Target, HTH arsR-type domain-containing protein (bacterial): MADFKKTDFIKVSNCLKAIAHPIRIQIIEHLRKKEMNVTELIKATKVKQANLSQHLSQLRGKEIVNTRKEGNIVFYSLKKHEVTEIIDLMRKYVCKSK
Starting antibody, heavy chain then light chain, each numbered sequentially: VH: QVQLQESGPGLVKPSQTLSLTCTVSAYDDSGIDYWNWIRQHPGKGLEWIGYISYFEYIYYNPSLKSRVTISRDTSKNQFSLKLSSVTAADTAVYYCARALLLRRLDSWGQGTTLTVSS VL: DIQMTQSPSSLSASVGDRVTITCRASQNINNYLAWYQQKPGKVPKPLIYSASNLQSGVPSRFSGSGSGTDFTLTISSLQPEDVATYFCHQYSGYSHTFGAGTKLELK

The structures and the changes in binding described here are a computational model's predictions, and none of them was measured.

## Design 1: heavy-chain 55 and light-chain 32

One would expect the variant with heavy-chain phenylalanine 55 to valine and light-chain tyrosine 32 to glycine, compared with the baseline, to bind the target far more weakly. The starting antibody remained the baseline. Phe55, in the second heavy-chain loop, had packed on target Asp88, Arg91 and Lys92. Tyr32, in the first light-chain loop, had packed on target His81 and Glu82 and hydrogen-bonded to Glu82 and to the backbone of His81. The model could not place the variant reliably, so its new contacts are unknown. Both mutations removed an aromatic ring, which probably cost contact surface.

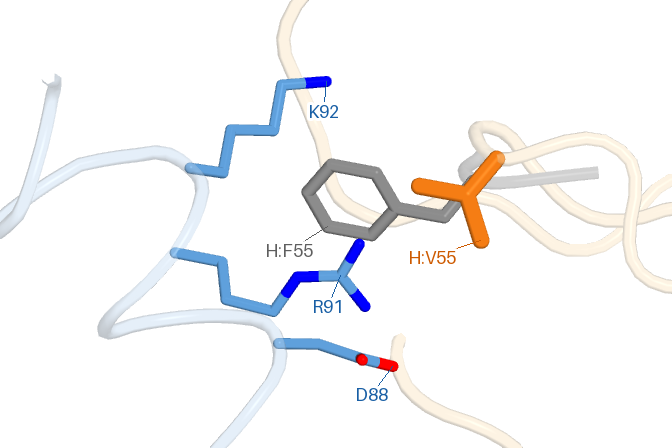
Heavy-chain phenylalanine 55 to valine, with the old side chain in gray, the new one in orange and target Asp88, Arg91 and Lys92 in blue. Here and below, any dashes link polar atoms that lie close in one sampled model; the discussion ignores those that don't recur across predictions.

## Design 2: heavy-chain 29, 55 and 59, light-chain 32

The sequence containing heavy-chain aspartate 29 to lysine, phenylalanine 55 to alanine and tyrosine 59 to asparagine, with light-chain tyrosine 32 to arginine, was predicted to bind the target far more loosely. The baseline did not change. Asp29, in the first heavy-chain loop, had formed a salt bridge with target Lys92 and had also contacted Tyr93. Tyr59, in the second loop, had packed on target Arg32 and Lys33 and hydrogen-bonded to the backbone of Arg32. No dependable pose emerged. Lysine at 29 would probably repel Lys92, though four mutations together leave the blame unassigned.

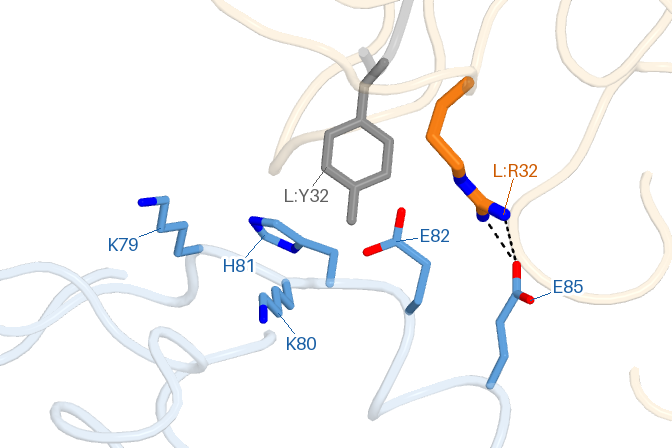
Light-chain tyrosine 32 to arginine, with target Lys79, Lys80, His81, Glu82 and Glu85.

## Design 3: heavy-chain 32, 57 and 101, light-chain 94

In the presence of heavy-chain isoleucine 32 to glycine, tyrosine 57 to arginine and leucine 101 to aspartate, with light-chain tyrosine 94 to methionine, predicted binding to the target appeared greatly diminished. The baseline stood. Ile32 had packed on target Asp88, Leu89 and Lys92. Tyr57 had hydrogen-bonded to Glu29 and Arg91 while packing on Arg32 and Lys33. Leu101, in the third heavy-chain loop, had packed on Glu85, and light-chain Tyr94 had lain along target residues 31 to 34 and Ser77. The variant's own contacts could not be modelled with confidence. Two of the new side chains met like charge, arginine near target Arg91 and aspartate near Glu85, which may have contributed.

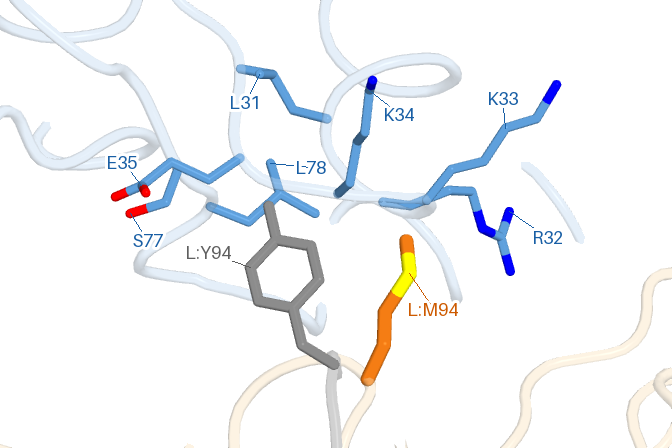
Light-chain tyrosine 94 to methionine, laid onto the earlier design's pose, with target Leu31, Arg32, Lys33, Lys34, Glu35, Ser77 and Leu78.

## Design 4: heavy-chain 31 and 103

As a result of heavy-chain glycine 31 to phenylalanine and arginine 103 to asparagine, modelled affinity fell sharply, and the baseline was kept. Gly31, in the first loop, had used its backbone to hydrogen-bond to target Lys92 and Tyr93. Arg103, in the third loop, had formed a salt bridge with Glu82. The variant's placement was too uncertain to read. Glycine has no side chain, so a bulky ring at 31 may have crowded this close contact.

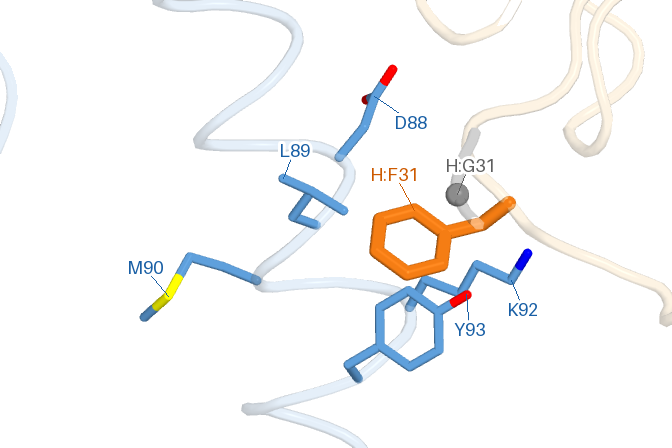
Heavy-chain glycine 31 to phenylalanine, laid onto the earlier design's pose, with target Asp88, Leu89, Met90, Lys92 and Tyr93.

## Design 5: heavy-chain 31 and light-chain 30

Had heavy-chain glycine 31 to methionine and light-chain asparagine 30 to leucine been made, recognition of the target would have been expected to deteriorate markedly. Neither was carried forward. Light-chain Asn30, in the first loop, had packed on target Lys79 and hydrogen-bonded to its backbone, while heavy-chain Gly31 had made its backbone bonds to Lys92 and Tyr93. The model again offered no trustworthy pose. Methionine at 31 is flexible but still large beside glycine, so crowding is a plausible cause.

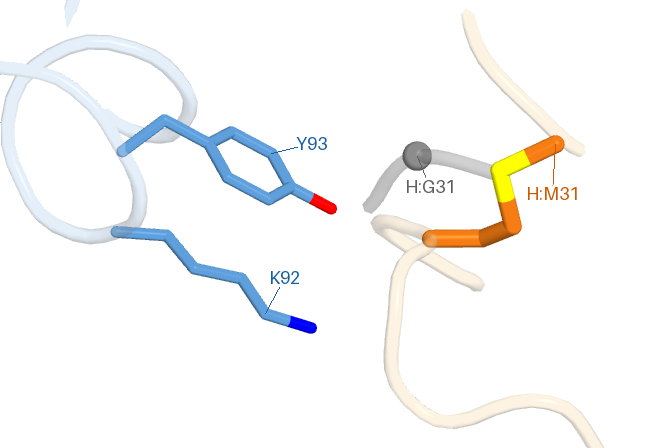
Heavy-chain glycine 31 to methionine, with target Lys92 and Tyr93.

## Design 6: heavy-chain 32 and light-chain 94

As a variant of the baseline, the antibody with heavy-chain isoleucine 32 to phenylalanine and light-chain tyrosine 94 to glutamate was computed to be a far weaker binder of the target. The baseline was retained. Ile32 had packed on target Asp88, Leu89 and Lys92, and Tyr94 had hydrogen-bonded to the backbones of Leu31, Lys34 and Leu78. The new contacts could not be resolved. Glutamate's charge should have suited the nearby arginine and lysines, so charge does not explain the loss; phenylalanine may simply have been too large at 32.

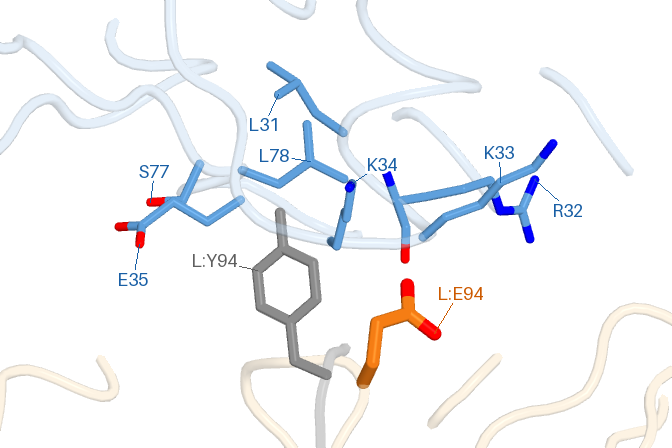
Light-chain tyrosine 94 to glutamate, laid onto the earlier design's pose, with target Leu31, Arg32, Lys33, Lys34, Glu35, Ser77 and Leu78.

## Design 7: heavy-chain 59 and 100

One would expect the variant with heavy-chain tyrosine 59 to asparagine and leucine 100 to glycine, compared with the baseline, to bind the target about as tightly. With no gain, the baseline was unchanged. The smaller Asn59 made only slight contact with target Arg32 and Lys33, and Gly100, like Leu100 before it, contributed little. Arg103 exchanged its salt bridge with Glu82 for a hydrogen bond to His81. Asp29 lost its hydrogen bond to Tyr93, but its backbone gained one to Lys92, and the backbone of Ser30 gained one to Tyr93. These gains may have offset the losses.

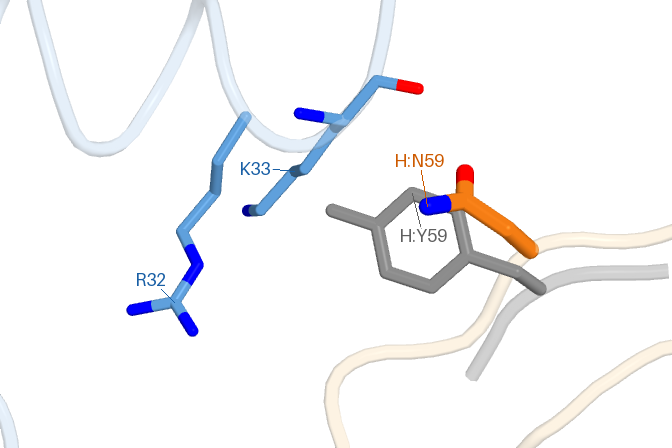
Heavy-chain tyrosine 59 to asparagine in design 7, with target Arg32 and Lys33.

## Design 8: heavy-chain 59 and light-chain 30

The sequence containing heavy-chain tyrosine 59 to asparagine and light-chain asparagine 30 to tyrosine was predicted to bind the target with nearly unchanged tightness, and the baseline stayed in place. Asn59 again only grazed target Arg32 and Lys33. Light-chain Tyr30 still packed on Lys79 but lost the hydrogen bond to its backbone, and Asp29 lost its bond to Tyr93. Heavy-chain Arg103 moved its salt bridge from Glu82 to Glu85, and trading one acidic partner for another probably helped to preserve binding.

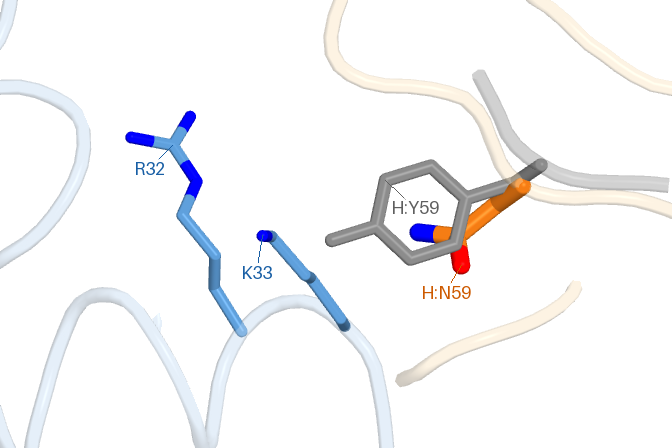
Heavy-chain tyrosine 59 to asparagine in design 8, with target Arg32 and Lys33.

## Design 9: heavy-chain 31 and 57

In the presence of heavy-chain glycine 31 to aspartate and tyrosine 57 to glutamate, predicted binding to the target appeared severely diminished. The baseline held its place. Gly31 had supplied backbone hydrogen bonds to target Lys92 and Tyr93; Tyr57 had bonded to Glu29 and Arg91 and packed on Arg32 and Lys33. How the variant would sit remained unclear. Acidic side chains should have suited these basic neighbors, so the loss of tyrosine's ring at 57 is a likelier factor than charge.

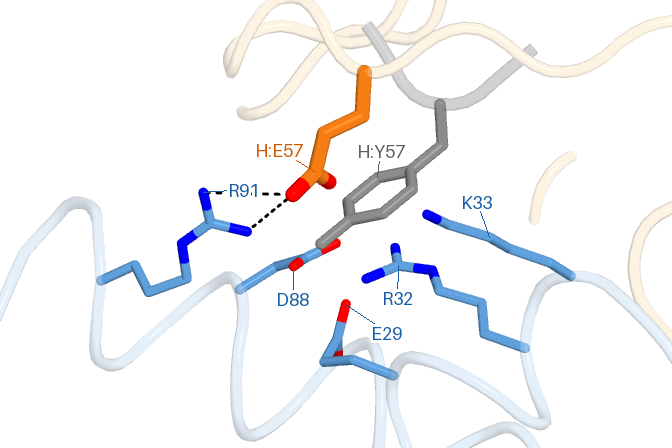
Heavy-chain tyrosine 57 to glutamate, with target Glu29, Arg32, Lys33, Asp88 and Arg91.

## Design 10: heavy-chain 59 and light-chain 30

As a result of heavy-chain tyrosine 59 to phenylalanine and light-chain asparagine 30 to threonine, modelled affinity roughly held, and the baseline was not replaced. Phe59 still packed on target Arg32 and Lys33 but, lacking a hydroxyl, lost the hydrogen bond to the backbone of Arg32. Thr30 had no steady contact with the target, and Arg103 lost its salt bridge with Glu82. The lost interactions were apparently worth little in this setting.

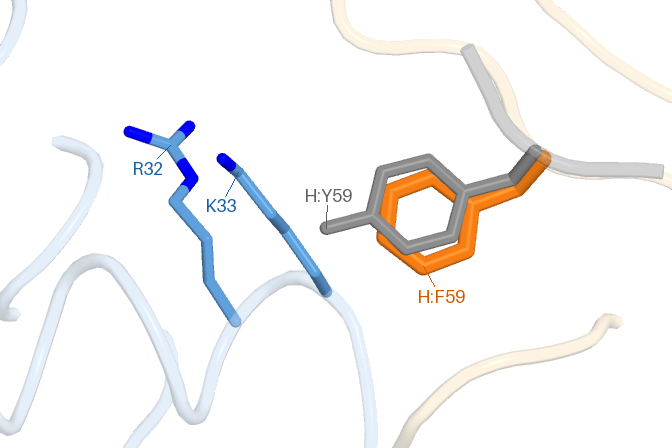
Heavy-chain tyrosine 59 to phenylalanine, with target Arg32 and Lys33.

## Design 11: heavy-chain 101 and 105

With heavy-chain leucine 101 to histidine and leucine 105 to isoleucine made, recognition of the target was expected to improve. Both mutations entered the new baseline. His101 made only slight contact with target Glu85, where Leu101 had packed; position 105 had no steady contact before or after; and Arg103 lost its salt bridge with Glu82. The contacts therefore do not explain the gain, and the two mutations were not separated.

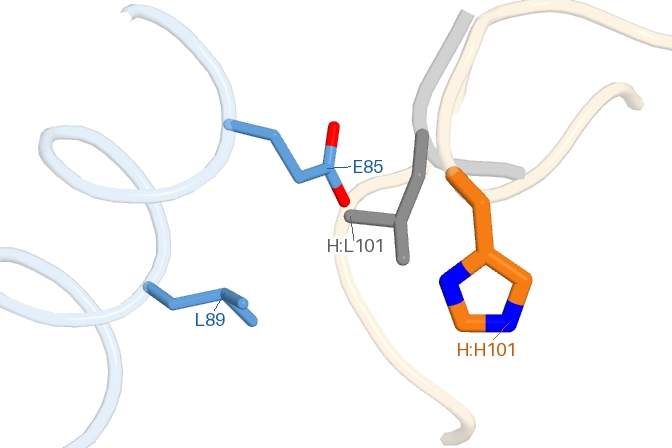
Heavy-chain leucine 101 to histidine, with target Glu85 and Leu89.

## Design 12: heavy-chain 99 and light-chain 94

As a variant of the new baseline, the antibody with heavy-chain alanine 99 to glycine and light-chain tyrosine 94 to glutamine was computed to be a stronger binder of the target. It became the baseline in turn. Position 99, in the third heavy-chain loop, touched nothing steadily in either form. Gln94 gave up much of tyrosine's packing but stayed against target His81 and hydrogen-bonded to the backbone of Arg32, while heavy-chain Tyr59 lost its own bond there. Glutamine's polarity may suit this site, though the contacts alone do not account for the improvement.

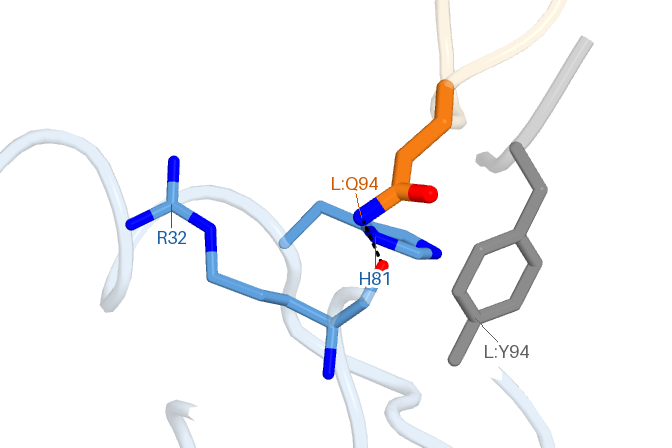
Light-chain tyrosine 94 to glutamine, with the old binder laid onto the new pose and target Arg32 and His81 shown.

## Design 13: heavy-chain 32, 55 and 103, light-chain 93

One would expect the variant with heavy-chain isoleucine 32 to valine, phenylalanine 55 to histidine and arginine 103 to threonine, with light-chain glycine 93 to isoleucine, compared with the baseline, to bind the target far more weakly. The baseline survived. Ile32 now packed on target Glu85 as well as Asp88, Leu89 and Lys92, and Phe55 on Asp88, Arg91 and Lys92; Arg103 and Gly93 made only slight contacts. No firm pose was found. Valine and histidine are smaller than the residues they replaced, which may have left the packing incomplete.

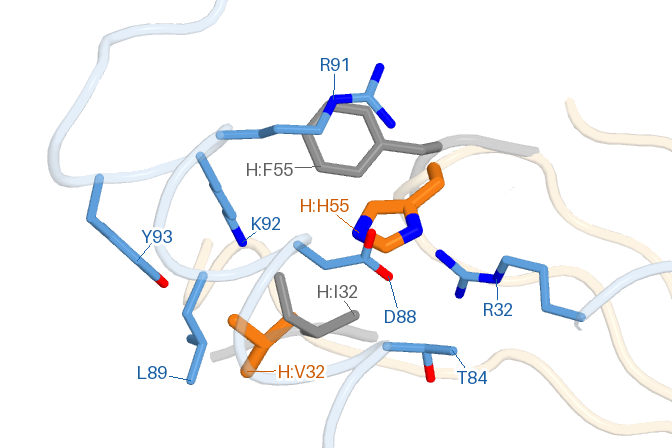
Heavy-chain phenylalanine 55 to histidine and isoleucine 32 to valine, laid onto the earlier design's pose, with target Arg32, Thr84, Asp88, Leu89, Arg91, Lys92 and Tyr93.

## Design 14: heavy-chain 29 and 57

The sequence containing heavy-chain aspartate 29 to asparagine and tyrosine 57 to phenylalanine was predicted to bind the target far more loosely, so the baseline remained. Here the contacts could be followed. Asn29 kept a hydrogen bond to target Lys92 but lost the salt bridge and the contacts with Tyr93. Phe57 still packed on Arg32 and Lys33 but lost the hydrogen bonds to Glu29 and Arg91. Ile32 also came away from Glu85. Losing a charge and a hydroxyl probably weakened the polar network, though the pair does not show which mattered more.

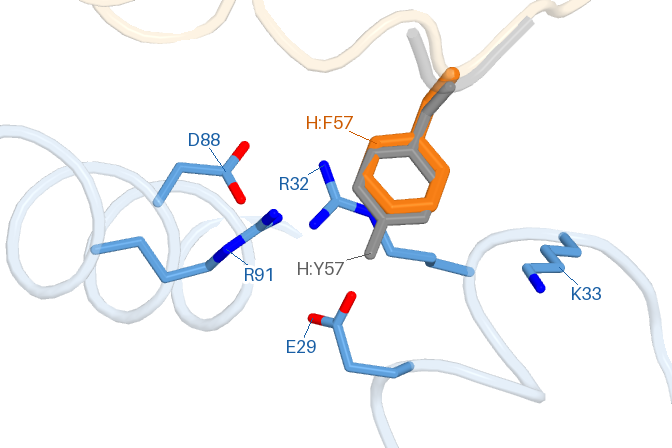
Heavy-chain tyrosine 57 to phenylalanine, with target Glu29, Arg32, Lys33, Asp88 and Arg91.

## Design 15: heavy-chain 30, 32, 55 and 103

In the presence of heavy-chain serine 30 to glycine, isoleucine 32 to leucine, phenylalanine 55 to methionine and arginine 103 to phenylalanine, predicted binding to the target appeared greatly diminished. None was adopted. Ser30 and Arg103 had made only slight contacts, whereas Ile32 and Phe55 had packed on the helix residues around target Asp88 and Lys92. The variant's contacts were left undetermined. Methionine is nonpolar but not aromatic, so the missing ring at 55 may have mattered.

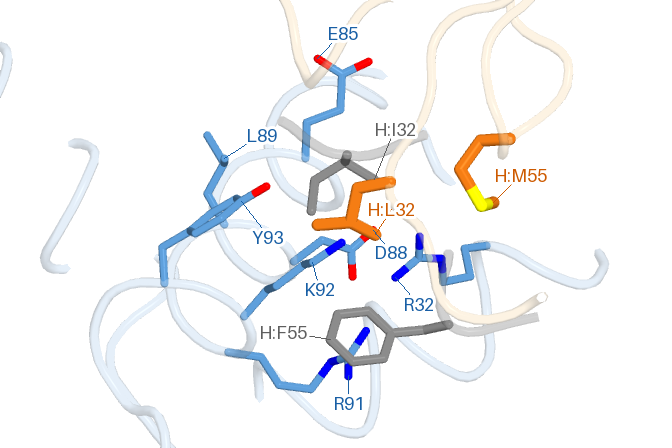
Heavy-chain isoleucine 32 to leucine and phenylalanine 55 to methionine, with target Arg32, Glu85, Asp88, Leu89, Arg91, Lys92 and Tyr93.

## Design 16: heavy-chain 100, light-chain 30, 92 and 95

As a result of heavy-chain leucine 100 to isoleucine, with light-chain asparagine 30 to aspartate, serine 92 to arginine and serine 95 to arginine, modelled affinity increased. All four mutations joined the baseline. Positions 100 and 95 made no steady contact before or after. Asp30 lay near target Glu82, a like charge, and Arg92 only brushed Lys79, another like charge. Heavy-chain Tyr59 regained its hydrogen bond to the backbone of Arg32, but the contacts do not clearly explain the gain.

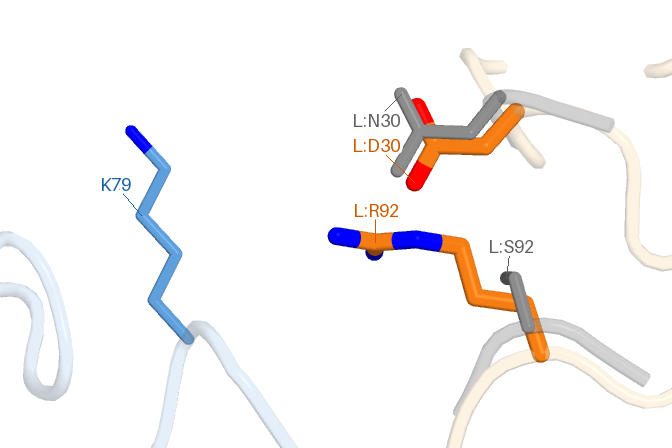
Light-chain serine 92 to arginine and asparagine 30 to aspartate, with target Lys79.

## Design 17: heavy-chain 57 and 59

Had heavy-chain tyrosine 57 to serine and tyrosine 59 to aspartate been made, recognition of the target would have been expected to deteriorate badly. The baseline was left alone. Tyr57 had bonded to target Glu29 and Arg91 and packed on Arg32 and Lys33; Tyr59 had packed on Arg32 and bonded to its backbone. The model did not settle on a pose. Serine keeps a hydroxyl but has no ring, which suggests that the hydroxyl alone was not enough at 57.

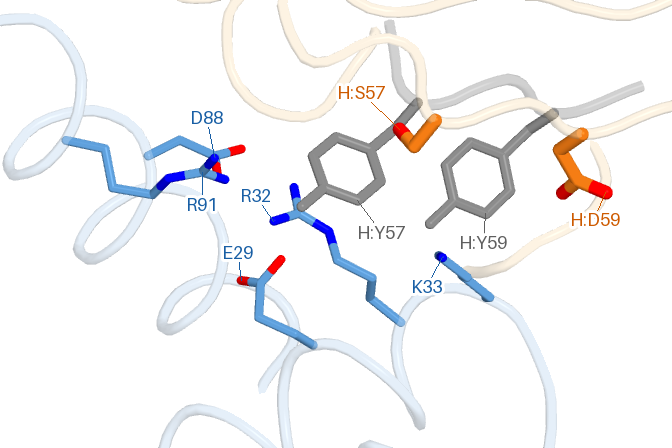
Heavy-chain tyrosine 57 to serine and tyrosine 59 to aspartate, with target Glu29, Arg32, Lys33, Asp88 and Arg91.

## Design 18: heavy-chain 55 and 59, light-chain 92 and 94

As a variant of the baseline, the antibody with heavy-chain phenylalanine 55 to alanine and tyrosine 59 to asparagine, with light-chain arginine 92 to tyrosine and glutamine 94 to tyrosine, was computed to be a far weaker binder of the target. The baseline stood once more. Phe55 had packed on target Asp88, Arg91 and Lys92, while light-chain Arg92 and Gln94 had made only slight contacts. The new arrangement could not be modelled reliably. Alanine is far too small to replace the ring at 55, a likely contributor.

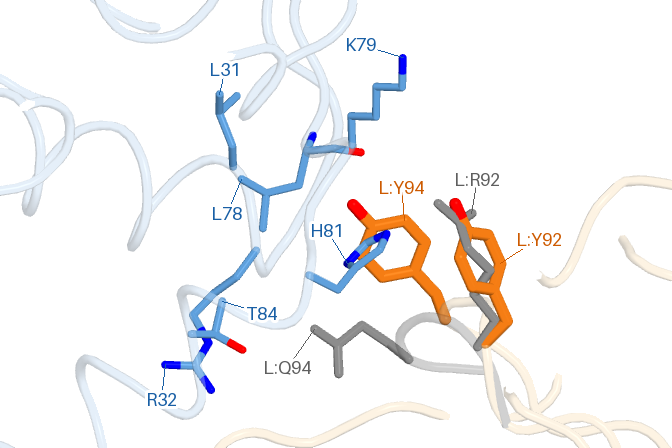
Light-chain glutamine 94 to tyrosine and arginine 92 to tyrosine, laid onto the earlier design's pose, with target Leu31, Arg32, Leu78, Lys79, His81 and Thr84.

## The best design

Design 16 was the best overall, and was predicted to bind far better than the starting antibody. It combined the mutations of designs 11, 12 and 16.

Final antibody, heavy chain then light chain: VH: QVQLQESGPGLVKPSQTLSLTCTVSAYDDSGIDYWNWIRQHPGKGLEWIGYISYFEYIYYNPSLKSRVTISRDTSKNQFSLKLSSVTAADTAVYYCARGIHLRRIDSWGQGTTLTVSS VL: DIQMTQSPSSLSASVGDRVTITCRASQNIDNYLAWYQQKPGKVPKPLIYSASNLQSGVPSRFSGSGSGTDFTLTISSLQPEDVATYFCHQYRGQRHTFGAGTKLELK

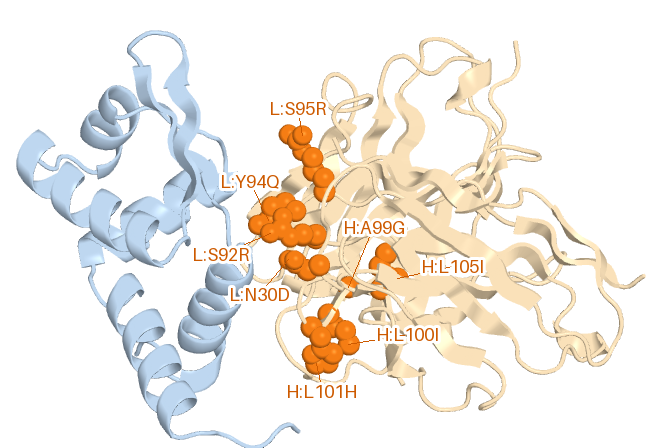
The whole final complex, with the target in pale blue, the binder in pale orange and the side chains that differ from the start as orange spheres.

## What this target wants from a binder

The predictions favor a heavy chain that grips the target helix carrying Glu85, Asp88, Arg91 and Lys92. Position 29 should stay acidic to pair with Lys92, and position 31 should stay glycine. Position 32 favors isoleucine: glycine, valine, leucine and phenylalanine all appeared in much weaker designs. Position 55 favors phenylalanine's large, nonpolar ring, and position 57 a tyrosine, with both ring and hydroxyl. On the light chain, Tyr32 is best kept. These mutations were always tested in combination, so each preference is likely rather than proven.

Other positions look more forgiving. Heavy-chain 59 accepted asparagine or phenylalanine with little change, and light-chain 30 accepted tyrosine or threonine. Light-chain 94 did well as glutamine, but only alongside another mutation. The third heavy-chain loop gave gains at positions with little or no steady contact, so it merits exploring even where the contacts offer no explanation.

What to avoid is a positive charge facing Lys92, side chains added at heavy-chain 31, and small replacements for the rings at 55 and 57. Counting contacts alone is also a poor guide, since the improved designs sometimes made fewer.